User: The target is a bacterial KANL3/Tex30 alpha/beta hydrolase-like domain-containing protein.

Target sequence: MTAVARLLLCHGAGAGCDSAFMQQLAAALQQQQIEVALFEFAYMQRKRELGTPVPPPKVASLLPELAAAIKALGDDLPLFIGGKSMGGRVASLLAALPESLEERVGAVFAYGYPFHPPRKTQWRTGHFSVLSRPLIIMQGERDPFGNYAELSALMSAWPEVTVHWLQTADHDFQPLKSSGLSQRQLIVQAAELTRGTIDAILAKVKY

Starting minibinder: MSAFANEIYEELLEFVRELGREYRNEVDENVEEFLYELIKENYGDAGFSEEEIEEILERLVRAYFEAKR

Predicted starting complex, target first:
């Protein structure tokens, strides 16, 4: 099957691209004819070398790594970027720096955006007002980093940001047992929403 | 916090303190995301409520920054 787009996909803060979540998401995206390029930041490479967890550095240190990874990719497919949690935030910050983000990047996808630390009031949304590309967020309704109840009234403030809520899900897209849904189903749903958004963006560019 | 949740917190506490001391001179920005994933990867199947996970996280974050002092 021929891919319709490429997604450069960053891992989260504590688990690399070999995590179950990242592998399941990549597989679900591939089923949507999206070629996934998994990207690993240097600190996570160091975790493998040391054999112990390594905390992520400041996001500003991660931005040049992502920019370099984008530059290294071929131009044979329409290009998108994104990531899980921290990785999605890093990608979104790059989209707030238009001279650092190549024009060919069509949008940013975040899977579990970390709007704020749990139980804290420090919001990580200041750059949402200056995004040069759309930011599409797949978010669990019960995500402790940003849940439906607290965010539903705020979304009109961010016209370049779209949030797709995943029924009863937490930060890893794990739903409540009572929902009758599985984590796999919600990861598949997120991949389907990603594909639908990519199709809509590409349809507009053709004109 | 339940007795099991407190026991898990205590098991992770010394490890988290050691990380705070080891990375004392590093600027930290994503510690909550990092520790949340550590808890979920090691104990996600233990049946903790969301409130218990958040309480464990809050205490571990505090311990990490106290150890960096």
């Amino acid at each position: 099957m021929t891919a319709v787009a490429r997604l450069l996909l960053c891992h989260g803060a504590g688990a690399g691209c070999d995590s179950a979540f990242m592998q399941q998401l990549a597989a679900a995206l591939q089923q949507q004819q999206i070629e996934v390029a998994l990207f690993e930041f240097a600190y996570m490479q160091r975790k493998r070398e040391l054999g112990t967890p390594v905390p992520p550095p400041k996001v500003a240190s991660l931005l040049p790594e992502l920019a370099a990874a984008i530059k290294a990719l071929g131009d044979d497919l329409p290009l998108f970027i994104g990531g899980k949690s921290m990785g999605g935030r890093v990608a979104s910050l790059l989209a707030a720096l238009p001279e650092s983000l190549e024009e060919r990047v069509g949008a940013v996808f975040a899977y579990g955006y970390p709007f704020h630390p749990p139980r804290k009031t420090q919001w990580r949304t200041g750059h949402f007002s200056v995004l040069s590309r759309p930011l599409i967020i797949m978010q669990g309704e019960r995500d402790p980093f940003g849940n439906y109840a607290e965010l539903s009234a705020l979304m009109s403030a961010w016209p370049e940001v779209t949030v797709h809520w995943l029924q009863t899900a937490d930060h890893d897209f794990q739903p409540l047992k009572s929902s009758g849904l599985s984590q796999r189903q919600l990861i598949v749903q997120a991949a389907e929403l990603t594909r639908g958004t990519i199709d809509a963006i590409l349809a507009k560019v053709k004109y | 916090m339940s007795a099991f949740a407190n026991e898990i917190y205590e098991e992770l506490l010394e490890f988290v303190r050691e990380l705070g001391r080891e990375y004392r001179n590093e600027v930290d920005e994503n510690v909550e995301e990092f520790l949340y994933e550590l808890i979920k990867e090691n104990y996600g199947d233990a049946g903790f409520s969301e409130e218990e996970i958040e309480e464990i996280l809050e205490r571990l974050v505090r311990a990490y920054f106290e150890a960096k002092r």

Advisor: All structures and binding effects here are predictions, not measurements.

User: Binder F34, in helix 2, rests against target A13, G14 and P53 through P56. Rate F34→I as positive, negative or null for predicted affinity.

Advisor: Strongly negative, most likely. Isoleucine keeps target A13, G14 and P56 but loses P53, V54 and P55. The smaller, branched side chain probably cannot span the surface that the ring covers.

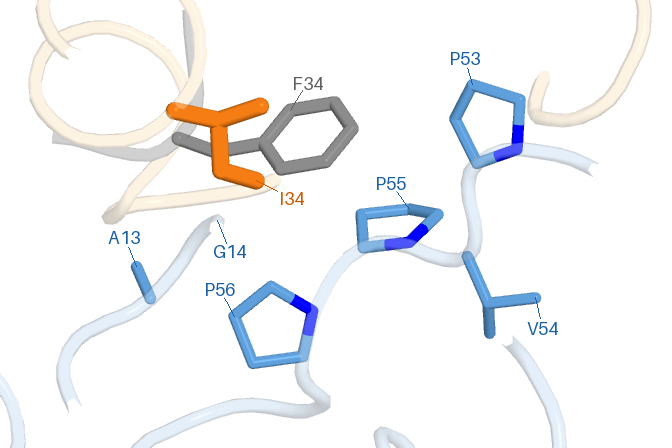
F34→I, with the old side chain gray, the new one orange, and target A13, G14 and P53 through P56 blue. The close-ups each come from a single predicted structure, whose polar contacts are dashed; the text follows the consensus of the predictions, so the two can differ.

User: Binder E33, in helix 2, touches target P114 and F145 and forms a salt bridge with R124. Is the E33→W variant predicted to bind more strongly than the best design so far?

Advisor: No, it is predicted to be far weaker. No reliable bound arrangement emerges. Lost charge pairing and added bulk are both plausible causes.

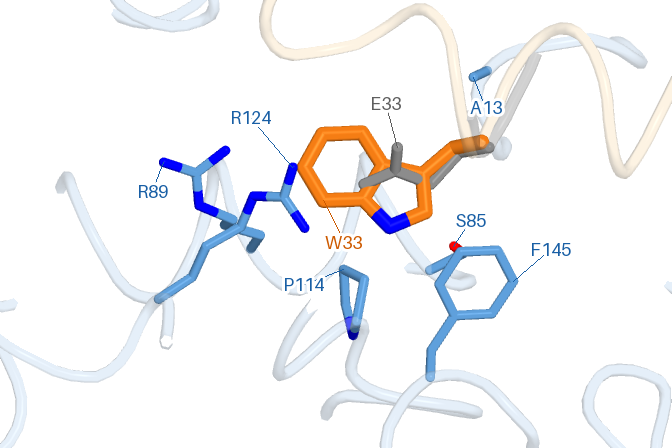
E33→W, with target P114, R124 and F145.

User: In helix 2, binder E37 hydrogen-bonds to the backbone of target G14 and A15 and pairs with K84. What does E37→D do to predicted affinity?

Advisor: It raises predicted affinity and is carried forward. Aspartate loses the salt bridge and sits near the target's like-charged D172, but adds a backbone hydrogen bond to A13 and packing against A15. The shorter acid may fit this loop better.

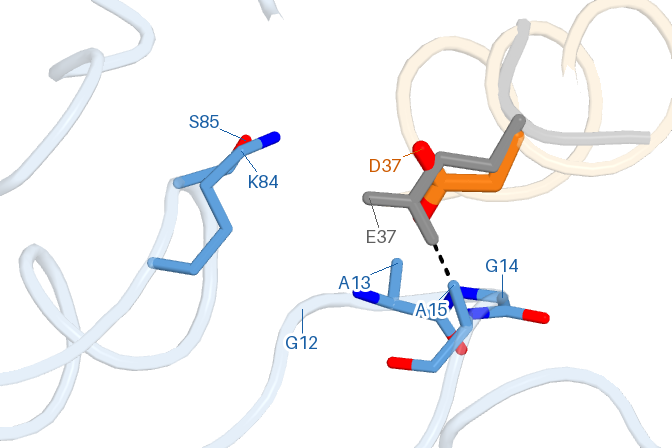
E37→D, with target G12 through A15 and K84.

User: Binder F48, in a loop, makes no lasting target contact. Would F48→L be expected to mature affinity?

Advisor: Yes, computed affinity improves, and the substitution stays. Leucine makes no lasting contact either, so the interface does not explain the gain.

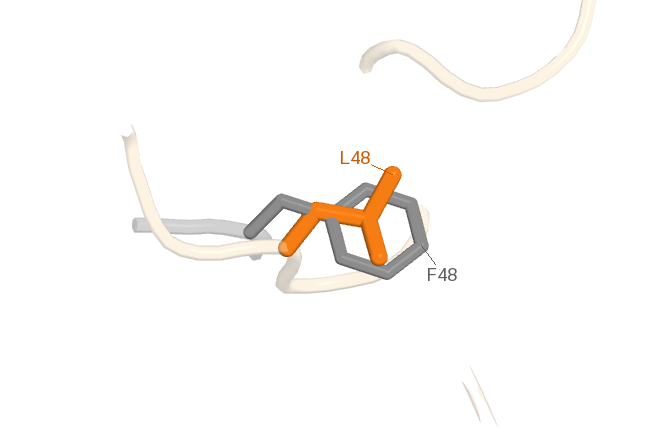
F48→L, with no target residue close enough to draw.

User: In helix 3, binder E50 pairs with target R142 near the acidic D170, while binder F65 has no regular target partner. Rate E50→D/F65→R as positive, negative or null for predicted affinity.

Advisor: Positive, most likely, and both are carried forward. D50 keeps the bridge without the close approach to target D170, possibly easing repulsion. R65 finds no regular partner. Elsewhere, binder E29 gains target V59 and R89, and binder E32 gains target P118. Neither substitution can be credited alone.

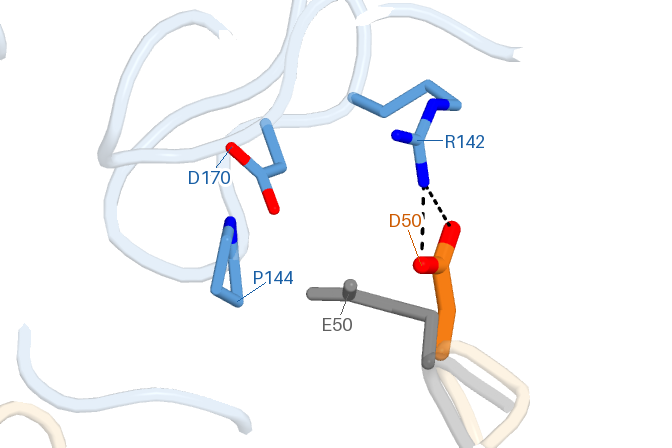
E50→D, with target R142, P144 and D170.

User: The binder's loop residue N30 touches target M86, and its K40, in helix 2, bridges target D170 and D172. Is N30→Q/K40→F predicted to bind more strongly than the best design so far?

Advisor: No, modelled binding is weaker. Q30 adds contacts with target V59 and the P57 backbone, but F40 only grazes the aspartates. Losing those salt bridges may outweigh the additions, though the substitutions are not tested separately.

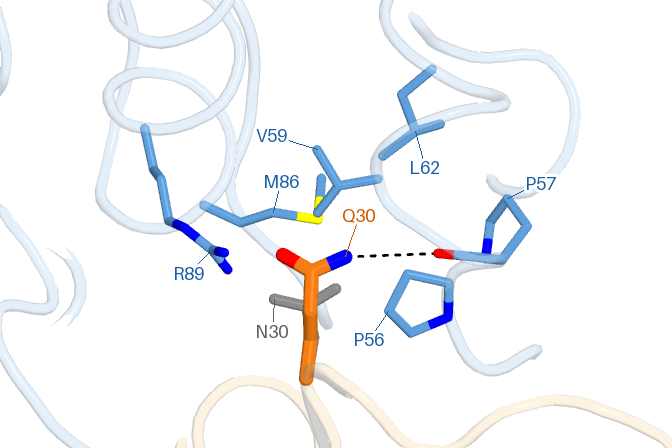
N30→Q, with target P57, V59 and M86.

User: Binder V27, in a loop, touches target K58. Binder E32, in helix 2, lies against target P117, P118 and F145. What does V27→S/E32→K do to predicted affinity?

Advisor: It lowers predicted affinity sharply, leaving no dependable bound structure. Lysine might be repelled by the target's nearby R124, but this pair alone cannot assign blame.

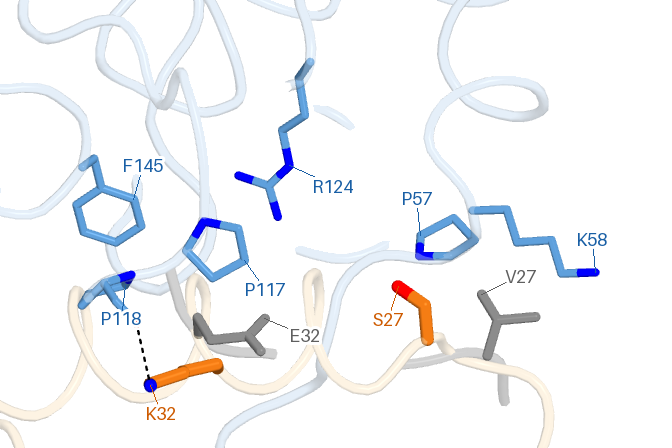
V27→S/E32→K, with target K58, P117, P118, R124 and F145.

User: Binder F15, in helix 1, contacts target P53. Binder E54, in helix 3, pairs with target R119 and touches P144. Would F15→M/E54→G be expected to mature affinity?

Advisor: No, computed affinity stays flat. M15 and G54 only brush target P53 and R119, respectively. Binder L19 now meets target P53, which may partly compensate.

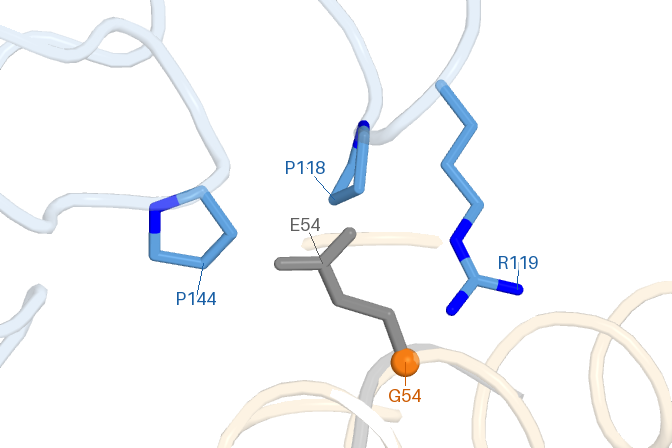
E54→G, with target P118, R119 and P144.

User: The binder's loop residue E26 grazes target P57, and its Y36, in helix 2, sits against target P144, F145 and H171. Rate E26→M/Y36→K as positive, negative or null for predicted affinity.

Advisor: Strongly negative, most likely. The variant cannot be placed reliably on the target. Loss of the tyrosine's ring packing seems the likelier cause, although M26 may contribute.

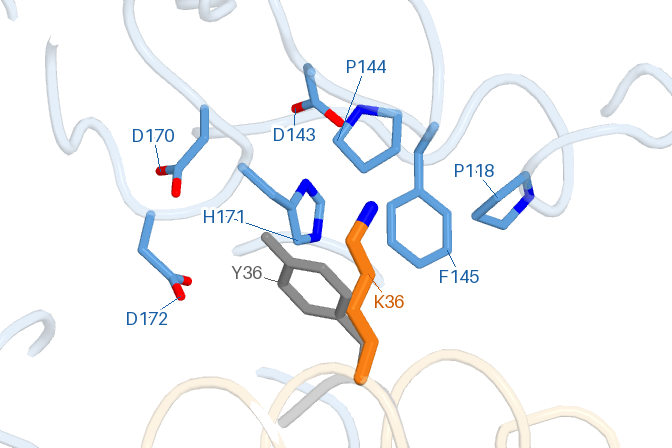
Y36→K laid onto the earlier design's pose, with target P144, F145 and H171.

User: Binder Y23, in helix 1, covers target V54 and P55. Is Y23→L predicted to bind more strongly than the best design so far?

Advisor: No, predicted binding weakens. Leucine keeps target P55 but loses V54, suggesting that a broad ring suits this loop better. Binder E32 also loses target P118 and F145.

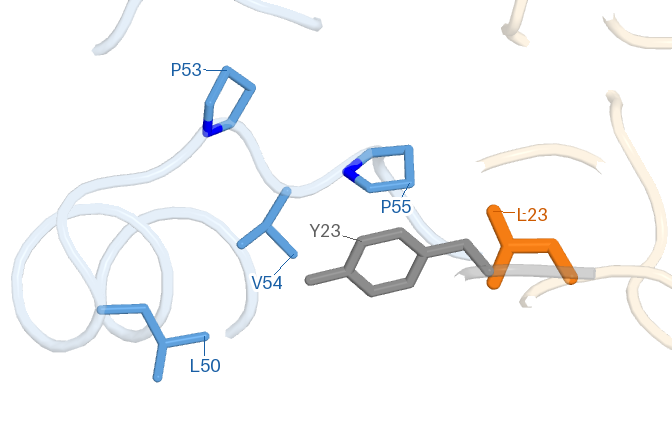
Y23→L, with target P53, V54 and P55.

User: The binder's loop residues V27 and N30 touch target K58 and M86, respectively. What does V27→S/N30→E do to predicted affinity?

Advisor: Nothing meaningful; modelled affinity holds steady. S27 touches target P57 and K58, while E30 adds target P56 and V59 plus salt bridges with R89 and R124. Binder E33 loses its own bridge to that same R124, so gains and losses may cancel.

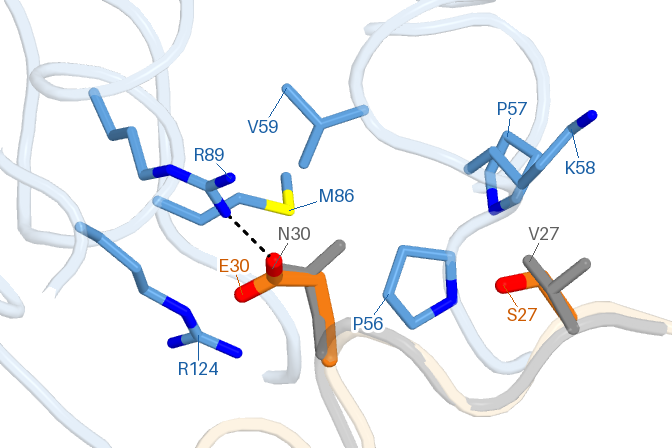
V27→S/N30→E, with target K58, M86, R89 and R124.

User: Binder E32 rests on target P117, P118 and F145, and binder E58, in helix 3, pairs with target R119. Would E32→H/E58→S be expected to mature affinity?

Advisor: No, predicted affinity is about the same. Histidine preserves the packing, while serine loses the bridge. Binder E55 pairs with target R119 instead, perhaps covering the loss.

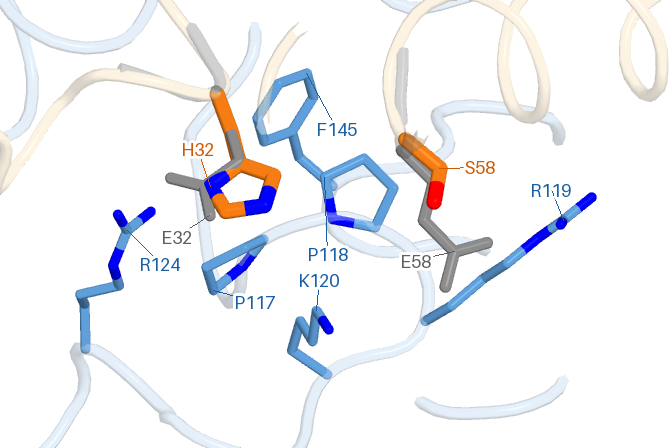
E32→H/E58→S, with target P117, P118, R119 and F145.

User: Binder V27 meets target K58, and binder E54 meets target R119 and P144. Rate V27→S/E54→A as positive, negative or null for predicted affinity.

Advisor: Null, most likely. Serine keeps target K58, and alanine touches target R119 without a salt bridge, which again appears dispensable. The repeated tolerance of V27→S also points to E32→K as the likely cause of the earlier drop.

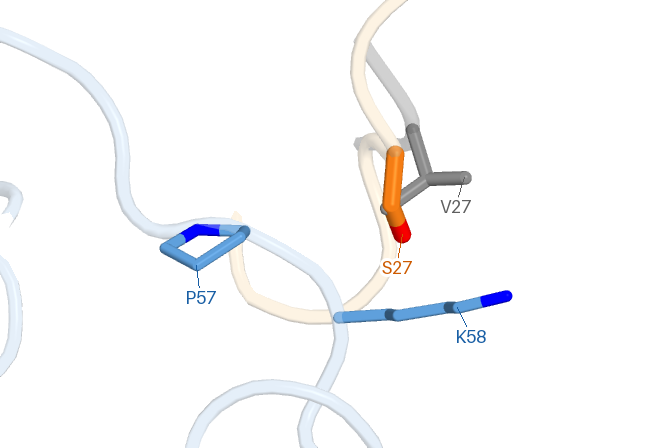
V27→S, with target P57 and K58.

User: Binder F34 still spans target A13, G14 and P53 through P56. Is F34→I, now made on the best design so far, predicted to bind more strongly?

Advisor: No, computed binding is weaker. Isoleucine reaches only target A13 and P56, and binder D37 loses its hydrogen bond to target A15. The ring's reach seems to matter in both backgrounds.

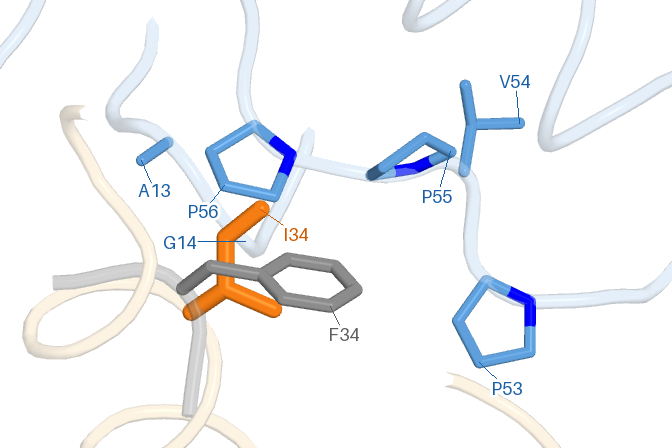
F34→I, with target A13, G14 and P53 through P56.

User: Binder E32 contacts target P117, P118 and F145. What does E32→H alone do to predicted affinity?

Advisor: Nothing meaningful; computed affinity holds. Histidine touches the same residues, suggesting that this position does not need a negative charge.

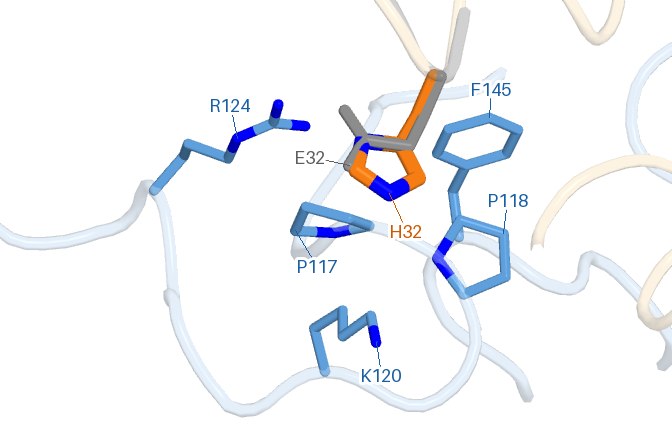
E32→H, with target P117, P118 and F145.

User: Binder A3, in helix 1, has no persistent target contact. Would A3→S be expected to mature affinity?

Advisor: No, predicted affinity stays flat, probably because serine also stays out of the interface.

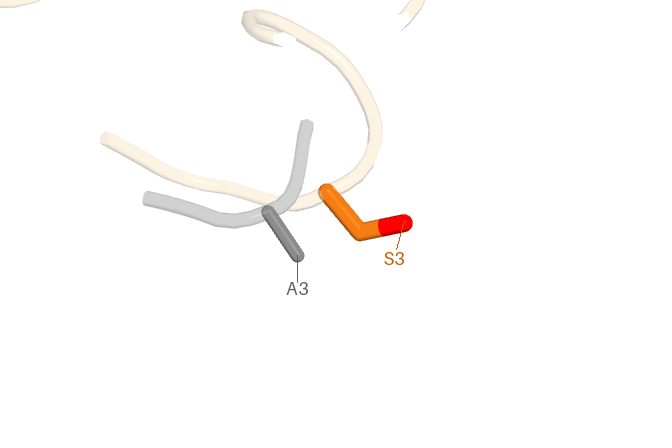
A3→S, with no target residue close enough to draw.

User: Binder Y23 lies against target V54 and P55. Rate Y23→F as positive, negative or null for predicted affinity.

Advisor: Null, most likely. Unlike leucine, phenylalanine preserves that packing, so the ring appears to matter more than the hydroxyl.

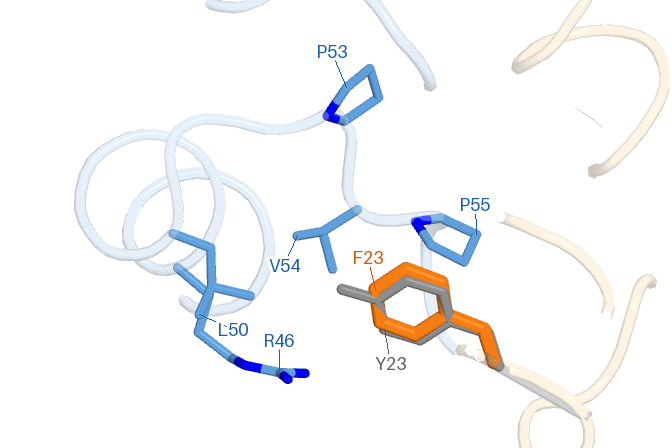
Y23→F, with target P53, V54 and P55.

User: Which design is best overall?

Advisor: The one carrying E37→D/F48→L/E50→D/F65→R, predicted to bind far better than the start: MSAFANEIYEELLEFVRELGREYRNEVDENVEEFLYDLIKENYGDAGLSDEEIEEILERLVRAYREAKR

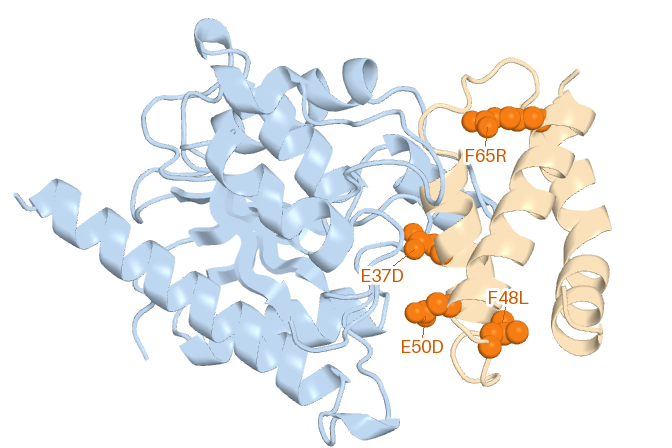
The final complex, with the target pale blue, the binder pale orange and side chains that differ from the start as orange spheres.

User: What does this target want from a binder?

Advisor: The predictions favor aromatic rings against its proline-rich loops: phenylalanine at binder position 34, tyrosine or phenylalanine at 23, and probably tyrosine at 36. They also favor well-placed acids, with binder D37 at the backbone of target G14 and A15, and binder E33 beside target R124. Evidence from paired substitutions supports binder D50 at target R142 and binder K40 at target D170 and D172. Binder L48 is favored for reasons the contacts do not reveal.

Binder positions 15, 27, 54 and 58 appear more forgiving, and 32 accepts glutamate or histidine. The predictions argue against smaller aliphatic residues at 23 or 34, tryptophan at 33 and, less certainly, lysine at 32 or 36 and phenylalanine at 40.